Side-chain changes in a minibinder against a globin domain-containing protein

The target was a globin domain-containing protein from Planctomycetota.

Target sequence: MNSTLSAAQADMIKQSFGLLSSQAAEIVDQFYDNLFKAAPGVRSMFPSDMTEQKRHLLSAIKLVVQNADRLHALEAPLNEMGARHVGYGAKPEHYPVVRDTLLATLAEIAGNAWTDEIQAAWTEALNLVAAAMLRGAEGQKRLAA

Starting binder sequence: MELTEEERNEHLEKFKQEFIAQGDPELVAAVERAKELQKGNPELAYEAMTLLLVMAVAREQERRAAQ

Here is the predicted structure of the unmutated complex.
């Protein structure tokens, strides 16, 4: 079981995000649009101005990209994030919804620059992040027992 | 134009009542957590609200698959 990306995969993540960095606002705009298209009845639950919500998400994406070559170093903060998300109601089946939506969003924006290898690198990175978050949730349960 | 904390809580309470009527206790609990975080930890409220949307998407996908 891998706990880190290969050097080539980490390079692909940094380079592909770097090519899209002038479109960073578009990434988070499209991400939320894709979620709302999938659940259109809940849009009115959110304010019309989602600037801070989107900025917070983009900061999380940037943290993963900035550490793509050393994701194991994010273990503790990802464990903590995972424990918080279980407290919010997160279940394992929610993580693929986020992953697949983000992958589709990046592919839409990158267009012809999006390759199968880039897709695979991002998929692996997002799976590693989810696994670290889920370990945080499970670690908390064992300590409480 | 940015909503006040009070206006945001009114939106969340409205959807809590809708989720109660739909029988979605997990979404009801998620709304409660988001309301609490907005009072004390606004940065964490953004995490909770994003998850709430993700949970709603997952719920809609289940509903469509059941048809």
């Amino acid at each position: 079981m891998n706990s880190t990306l290969s050097a080539a995969q980490a390079d692909m993540i940094k380079q592909s995000f770097g090519l899209l960095s002038s479109q960073a606002a578009e990434i988070v705009d499209q991400f939320y649009d894709n979620l709302f298209k999938a659940a259109p009845g809940v849009r009115s639950m959110f304010p019309s101005d989602m600037t801070e919500q989107k900025r917070h998400l983009l900061s999380a994406i940037k943290l993963v990209v900035q550490n793509a070559d050393r994701l194991h170093a994010l273990e503790a903060p990802l464990n903590e994030m995972g424990a918080r998300h279980v407290g919010y109601g997160a279940k394992p089946e929610h993580y693929p919804v986020v992953r697949d939506t983000l992958l589709a969003t990046l592919a839409e924006i990158a267009g012809n620059a999006w390759t199968d290898e880039i897709q695979a690198a991002w998929t692996e990175a997002l799976n590693l992040v989810a696994a670290a978050m889920l370990r945080g949730a499970e670690g908390q349960k064992r300590l409480a027992a | 134009m940015e909503l006040t904390e009070e206006e945001r809580n009114e939106h969340l309470e409205k959807f809590k009542q809708e989720f109660i009527a739909q029988g979605d206790p997990e979404l009801v609990a998620a709304v409660e957590r988001a309301k609490e975080l907005q009072k004390g930890n606004p940065e964490l409220a953004y995490e909770a609200m994003t998850l709430l949307l993700v949970m709603a998407v997952a719920r809609e996908q289940e509903r469509r698959a059941a048809q």

All structures and effects on binding described here were computed predictions, presumably reasonable but never measured.

Candidate 1 combined F15V and A48L. Binder F15, in helix 1, had rested on target M45, and binder A48, in helix 3, on target Y88. The variant was predicted to bind less tightly than the starting design, which remained the current lead. Both new residues kept those partners, although binder R33 no longer packed against target G87. Valine may have covered M45 less fully, or leucine may have crowded its neighbours.

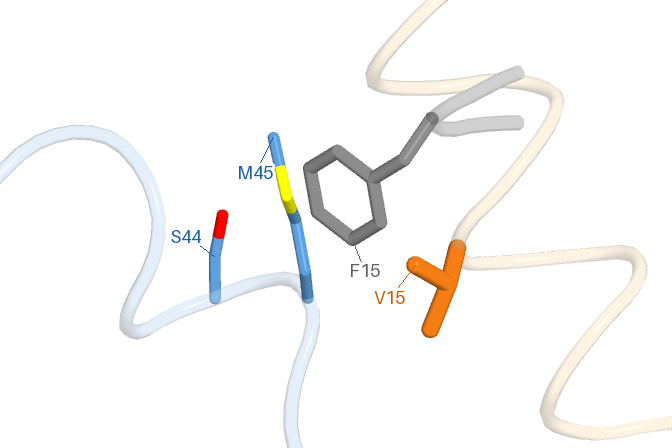
F15V near target S44 and M45, with the old side chain in gray, the new one in orange and target residues in blue. Throughout, dashed lines are the polar contacts of just the one model drawn; some don't hold up in repeat predictions, and the text doesn't count them.

Candidate 2 carried E18Y and L44K. Binder E18, in helix 1, had made no steady target contact, while L44, in helix 3, lay against target R84. Given these changes, the variant was expected to far surpass the current lead in binding, and both were carried forward. Y18 packed against target G41, V42 and M45, and K44 stayed against R84. The added aromatic cover on a nonpolar patch was the likelier cause, though neither change was tried alone.

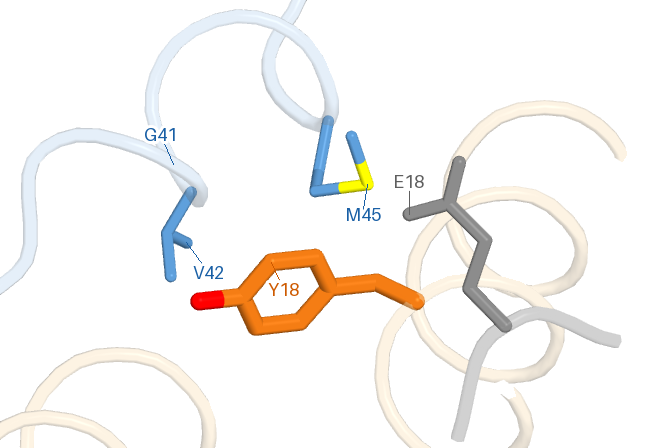
E18Y beside target G41, V42 and M45.

Candidate 3 introduced Y46I and T50V in helix 3. Y46 had contacted target E52, Q53 and H56, with a backbone hydrogen bond to Q53, and T50 had hydrogen-bonded to target Y32 and Q53. Predicted recognition of the target was poorer, and the changes were dropped. The new residues touched the same partners without those hydrogen bonds. Valine resembles threonine in shape but lacks its hydroxyl, so polar target groups were probably left unsatisfied.

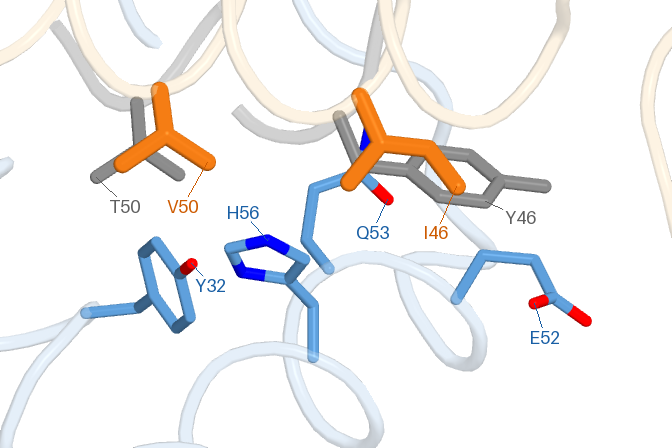
Y46I and T50V with target Y32, E52, Q53 and H56.

Candidate 4 combined M49K, L51I and L53A, all in helix 3. M49 had touched target F46, L51 had met target H85, Y88 and A90, and L53 had sat among target Y32, L35, F36, V42 and F46. Owing to these changes, the modelled complex weakened, and the current lead stood. K49 and I51 kept their partners, but A53 reached only F46, suggesting that a hydrophobic pocket had been left underfilled.

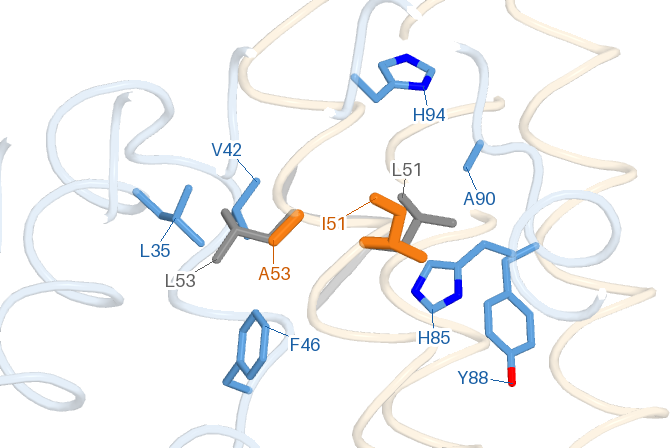
L53A and L51I with target L35, V42, F46, H85, Y88 and A90.

Candidate 5 carried E2R, Y46Q and V54Y. Binder E2, in the N-terminal loop, had been near the like-charged target E52, Y46 against target E52, Q53 and H56, and V54 against target H94, V97 and V98. The variant was predicted to bind far less tightly than the current lead and was discarded. R2 made no steady contact, Q46 hydrogen-bonded to H56, and Y54 met target F31, L35 and V98. Binder T50 lost its hydrogen bonds, perhaps because the bulky tyrosine displaced helix 3.

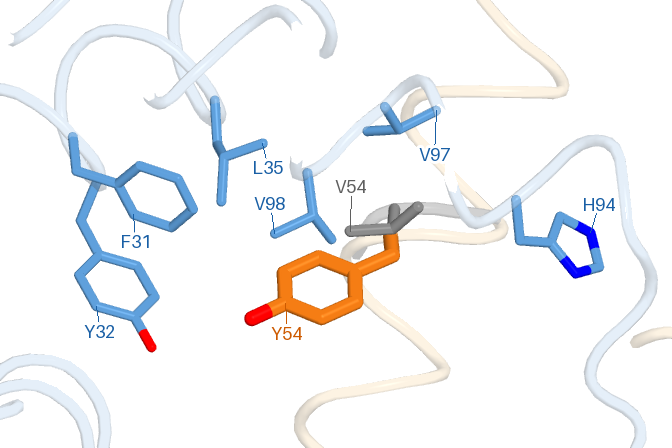
V54Y among target F31, Y32, L35, H94, V97 and V98.

Candidate 6 comprised E26Q, A48L and M55L. Binder E26, in helix 2, had formed a salt bridge with target K91, while A48 touched target Y88 and M55 touched target G89 and H94. The variant was expected to fall short of the current lead in binding and was not kept. Q26 only grazed K91, L55 lost G89, and L48 stayed on Y88. As in the earlier A48L variant, binder R33 lost contacts, so crowding may have added to the loss of the charge pair.

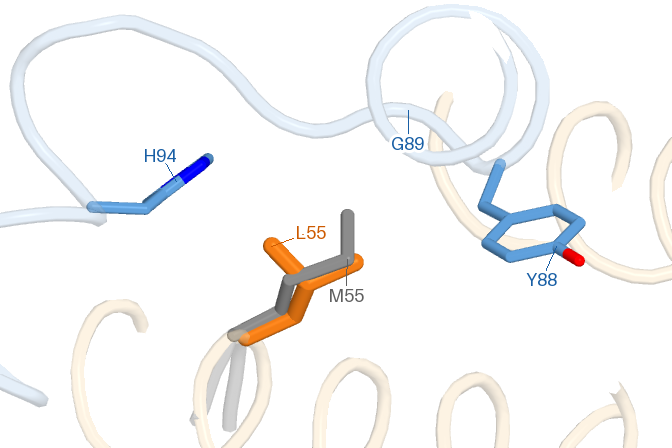
M55L beside target Y88, G89 and H94.

Candidate 7 paired E47H with A56L. Binder E47 had made a salt bridge with target R84, packed against target H85 and Y88, and hydrogen-bonded to Y88. Binder A56 had scarcely reached target A39 and V42. Computed recognition was poorer, so the current lead was retained. H47 kept only the packing on Y88, whereas L56 engaged target V42, M45 and F46. The extra nonpolar contact apparently could not replace the glutamate's polar bonds.

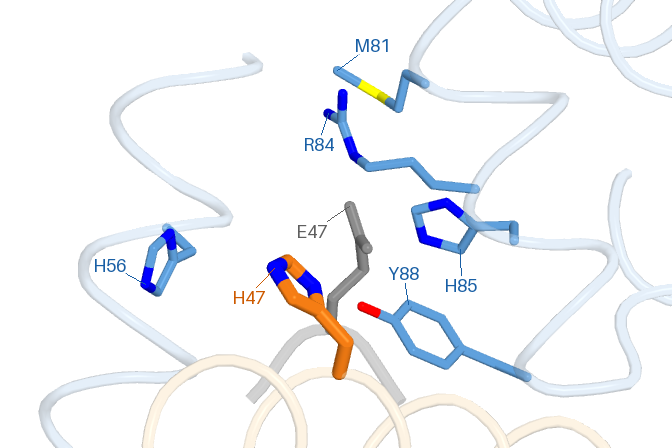
E47H with target H56, M81, R84, H85 and Y88.

Candidate 8 introduced A30S in helix 2 and A58V in helix 3. A30 had only brushed target Y88, and A58 had made similarly light contact with target H94 and V97. With these changes, the modelled complex strengthened, and the variant became the current lead. S30 hydrogen-bonded to the Y88 backbone, and V58 packed against H94 and V97. Each slightly larger side chain seemed to close a gap, and either could have produced the gain.

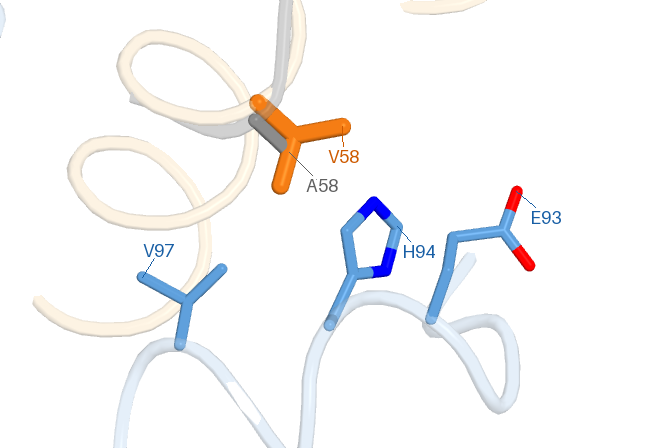
A58V beside target E93, H94 and V97.

Candidate 9 combined Y18M, E43K and E47T. Binder Y18 had covered target G41, V42 and M45, E43 had formed a salt bridge with target R55 and a hydrogen bond with target H56, and E47 had bonded to target R84 and Y88. The variant was predicted to bind much less tightly than the current lead and was dropped. M18 lost G41, K43 hardly reached H56, and T47 only packed against target H85 and Y88. Losing the acidic partners of the target's arginines was a plausible cause.

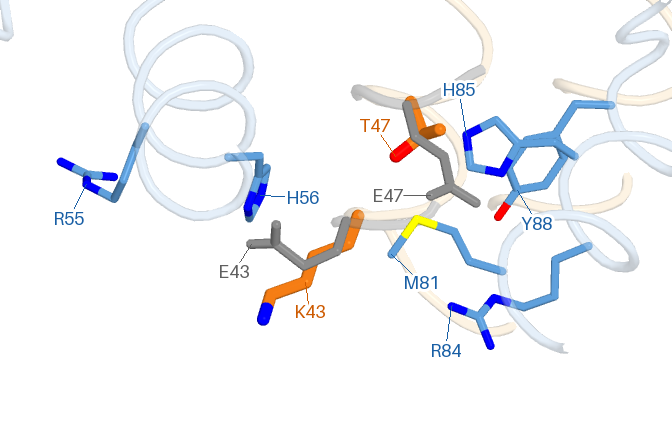
E47T and E43K with target R55, H56, R84, H85 and Y88.

Candidate 10 carried E47I and R64F. Binder E47 had engaged target R84, H85 and Y88, while R64, late in helix 3, lightly touched target A38. Given these changes, binding was expected to fall below that of the current lead, which stayed in place. I47 contacted only Y88, and F64 found no steady partner. The result again pointed to the carboxylate at position 47, without isolating it.

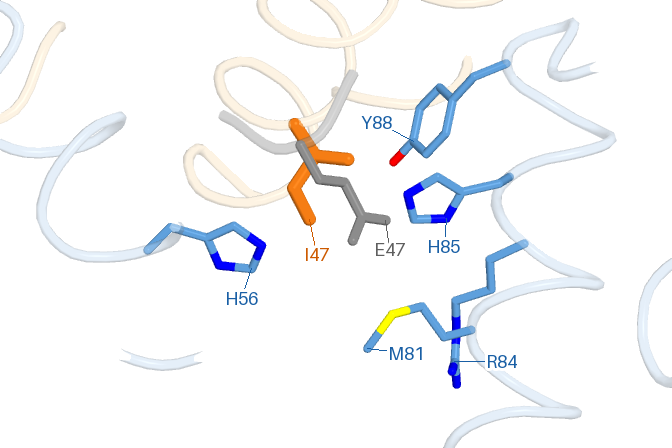
E47I with target H56, M81, R84, H85 and Y88.

Candidate 11 comprised L3Y, K44R and V58I. Binder L3 had rested on target P47, K44 on target R84, and V58 on target H94 and V97. Predicted recognition was poorer, and none of the changes was kept. The old partners remained, and hydrogen bonds appeared between Y3 and the backbone of target D49 and between the R44 backbone and target Y88. The contacts offered no clear explanation, although the charge of R44 lay close to that of R84 and may have been repelled.

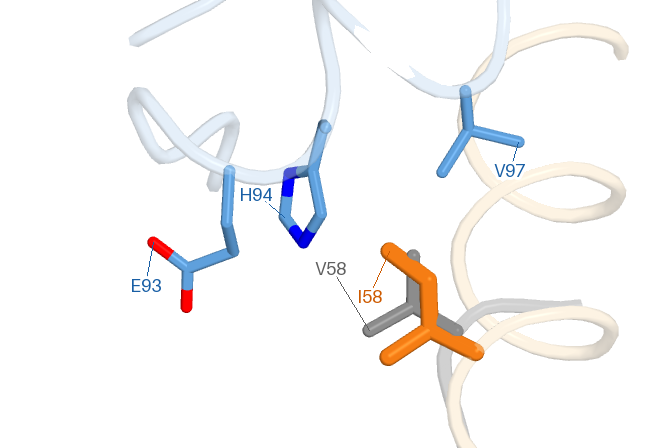
V58I beside target E93, H94 and V97.

Candidate 12 paired L53V with A56M. Binder L53 had filled the pocket lined by target Y32, L35, F36, V42 and F46, and A56 had grazed target A39 and V42. Owing to these changes, the computed complex weakened, leaving the current lead unchanged. V53 no longer reached Y32 or F36, while M56 packed against V42. Valine was probably too short, and methionine may have disturbed nearby binder V57 and E60, which also lost contacts.

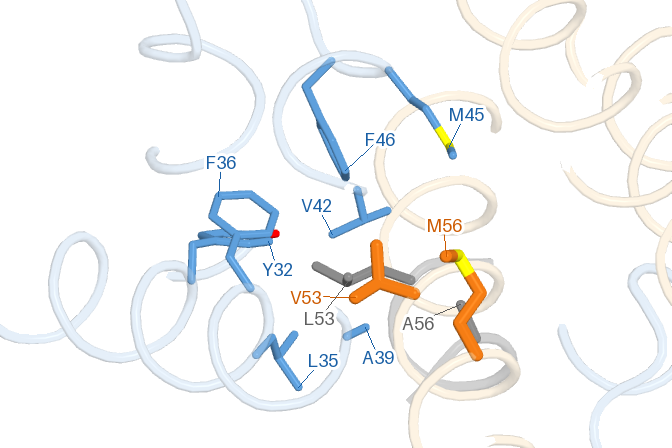
L53V and A56M with target Y32, L35, F36, A39, V42 and F46.

Candidate 13 introduced E43G, Y46V and L53I. Binder E43 had bonded to target R55 and H56, Y46 had lain against target E52, Q53 and H56, and L53 had occupied the hydrophobic pocket. The variant was predicted to bind far less tightly than the current lead and was set aside. G43 had no steady contact, V46 lacked the backbone hydrogen bond to Q53, and I53 lost target V42. The missing polar bonds probably mattered, and glycine may also have loosened the helix.

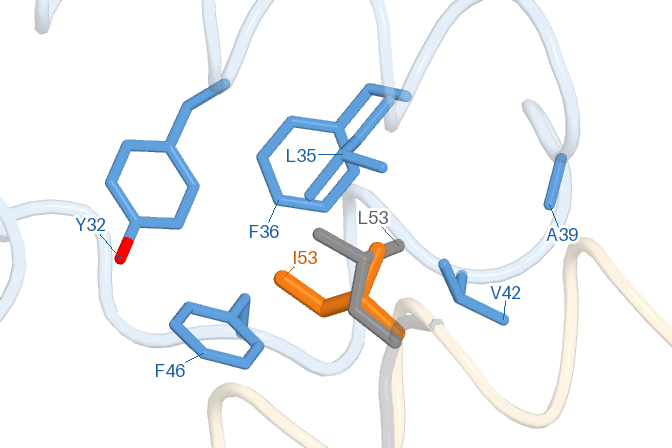
L53I among target Y32, L35, F36, A39, V42 and F46.

Candidate 14 combined L37N, E43Q and M49H. Binder L37, in helix 2, had covered target G87 and Y88, E43 had bonded to target R55 and H56, and M49 had touched target F46. The variant was expected to fall far short of the current lead in binding and was not carried forward. N37 retained only Y88, Q43 merely packed against H56, and H49 stayed on F46. Neutral glutamine could not form the salt bridge, and the other, more polar replacements may have suited their packing roles poorly.

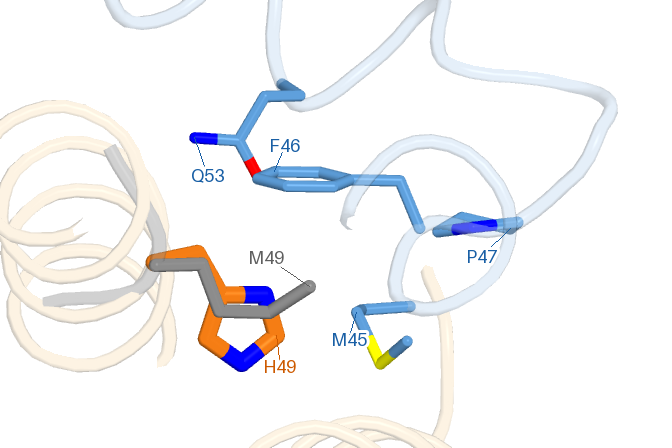
M49H near target M45, F46, P47 and Q53.

Candidate 15 carried H11R and L12F in helix 1 and V31A in helix 2. H11 had hydrogen-bonded to the backbone of target M45 and touched target P47, whereas L12 and V31 had no steady target contact. Predicted recognition was better, and all three changes entered the current lead. R11 kept P47 and bonded to the backbone of target S44 instead, while F12 and A31 remained out of contact. The gain could have come from the shifted bond or from packing within the binder; the contacts did not settle this.

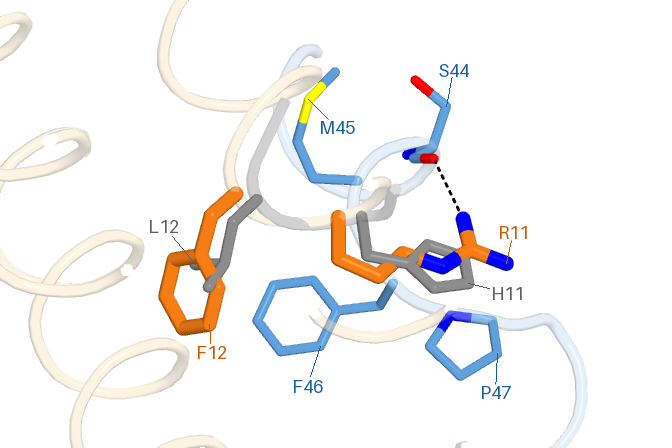
H11R and L12F with target S44, M45, F46 and P47.

Candidate 16 paired S30R with L37N. Binder S30 had hydrogen-bonded to the backbone of target Y88, and L37 had rested on target G87 and Y88. With these changes, the modelled complex weakened greatly, and both were dropped. R30 lost the serine's bond and lay against the like-charged target K91, while N37 kept its partners and bonded to the G87 backbone. Repulsion was a likely cause, although L37N had now appeared in two large predicted losses and may have contributed.

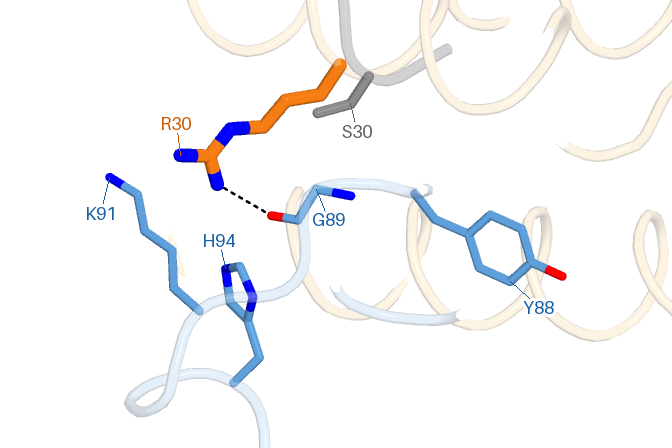
S30R near target Y88, G89, K91 and H94.

Candidate 17 introduced E2Q and R33Q. Binder E2 had been close to target E52, and R33 had hydrogen-bonded to the backbone of target G87. The variant was predicted to bind about as tightly as the current lead, which was retained. Q2 only skimmed target E52 and R55, and Q33 scarcely reached G87. Either both positions mattered little, or relief of repulsion offset the lost bond.

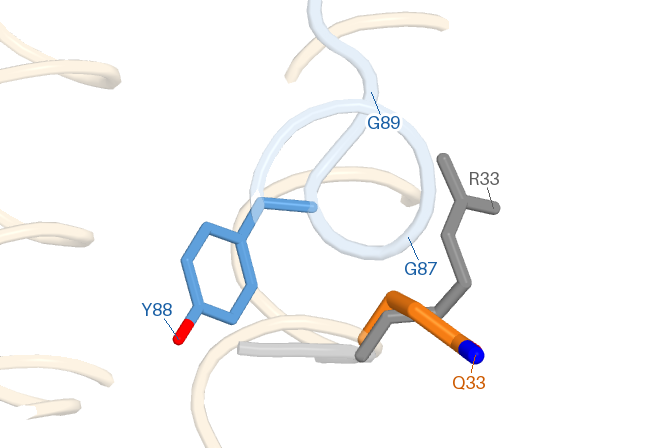
R33Q beside target G87, Y88 and G89.

The best design overall was candidate 15, which carried H11R, L12F, E18Y, A30S, V31A, L44K and A58V. It was predicted to bind far better than the starting design, and its interface was modelled with confidence.

Final binder sequence: MELTEEERNERFEKFKQYFIAQGDPELVASAERAKELQKGNPEKAYEAMTLLLVMAVVREQERRAAQ

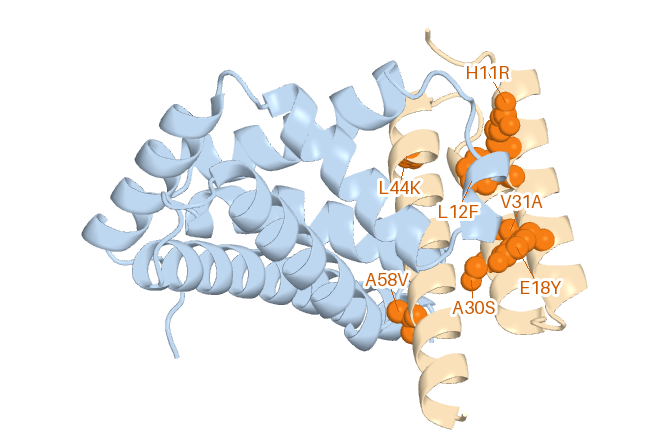
The final complex, with the target in pale blue, the binder in pale orange and side chains that differ from the start as orange spheres.

The predictions favored an interface carried by binder helix 3, with closely fitted nonpolar residues: L53 in the pocket around target Y32, L35, F36 and F46, L51 against target H85 and Y88, and V54, V57 and V58 around target V97. Beside these, they favored binder glutamates at 43 and 47 opposite target R55 and R84, tyrosine at 46, and the hydroxyl of T50 facing target Y32 and Q53. On the other helices, the preferred designs had an aromatic residue at 18 over target G41, V42 and M45, phenylalanine at 15, leucine at 37, glutamate at 26 near target K91, and R11 and S30 bonding to the target backbone.

The predictions disfavored variants that removed those acidic groups, shortened or reshaped binder L53, put bulky residues at binder positions 48, 54 or 56, or placed arginine against target R84 or K91. Because every candidate combined several changes, each preference for a single position remained an inference.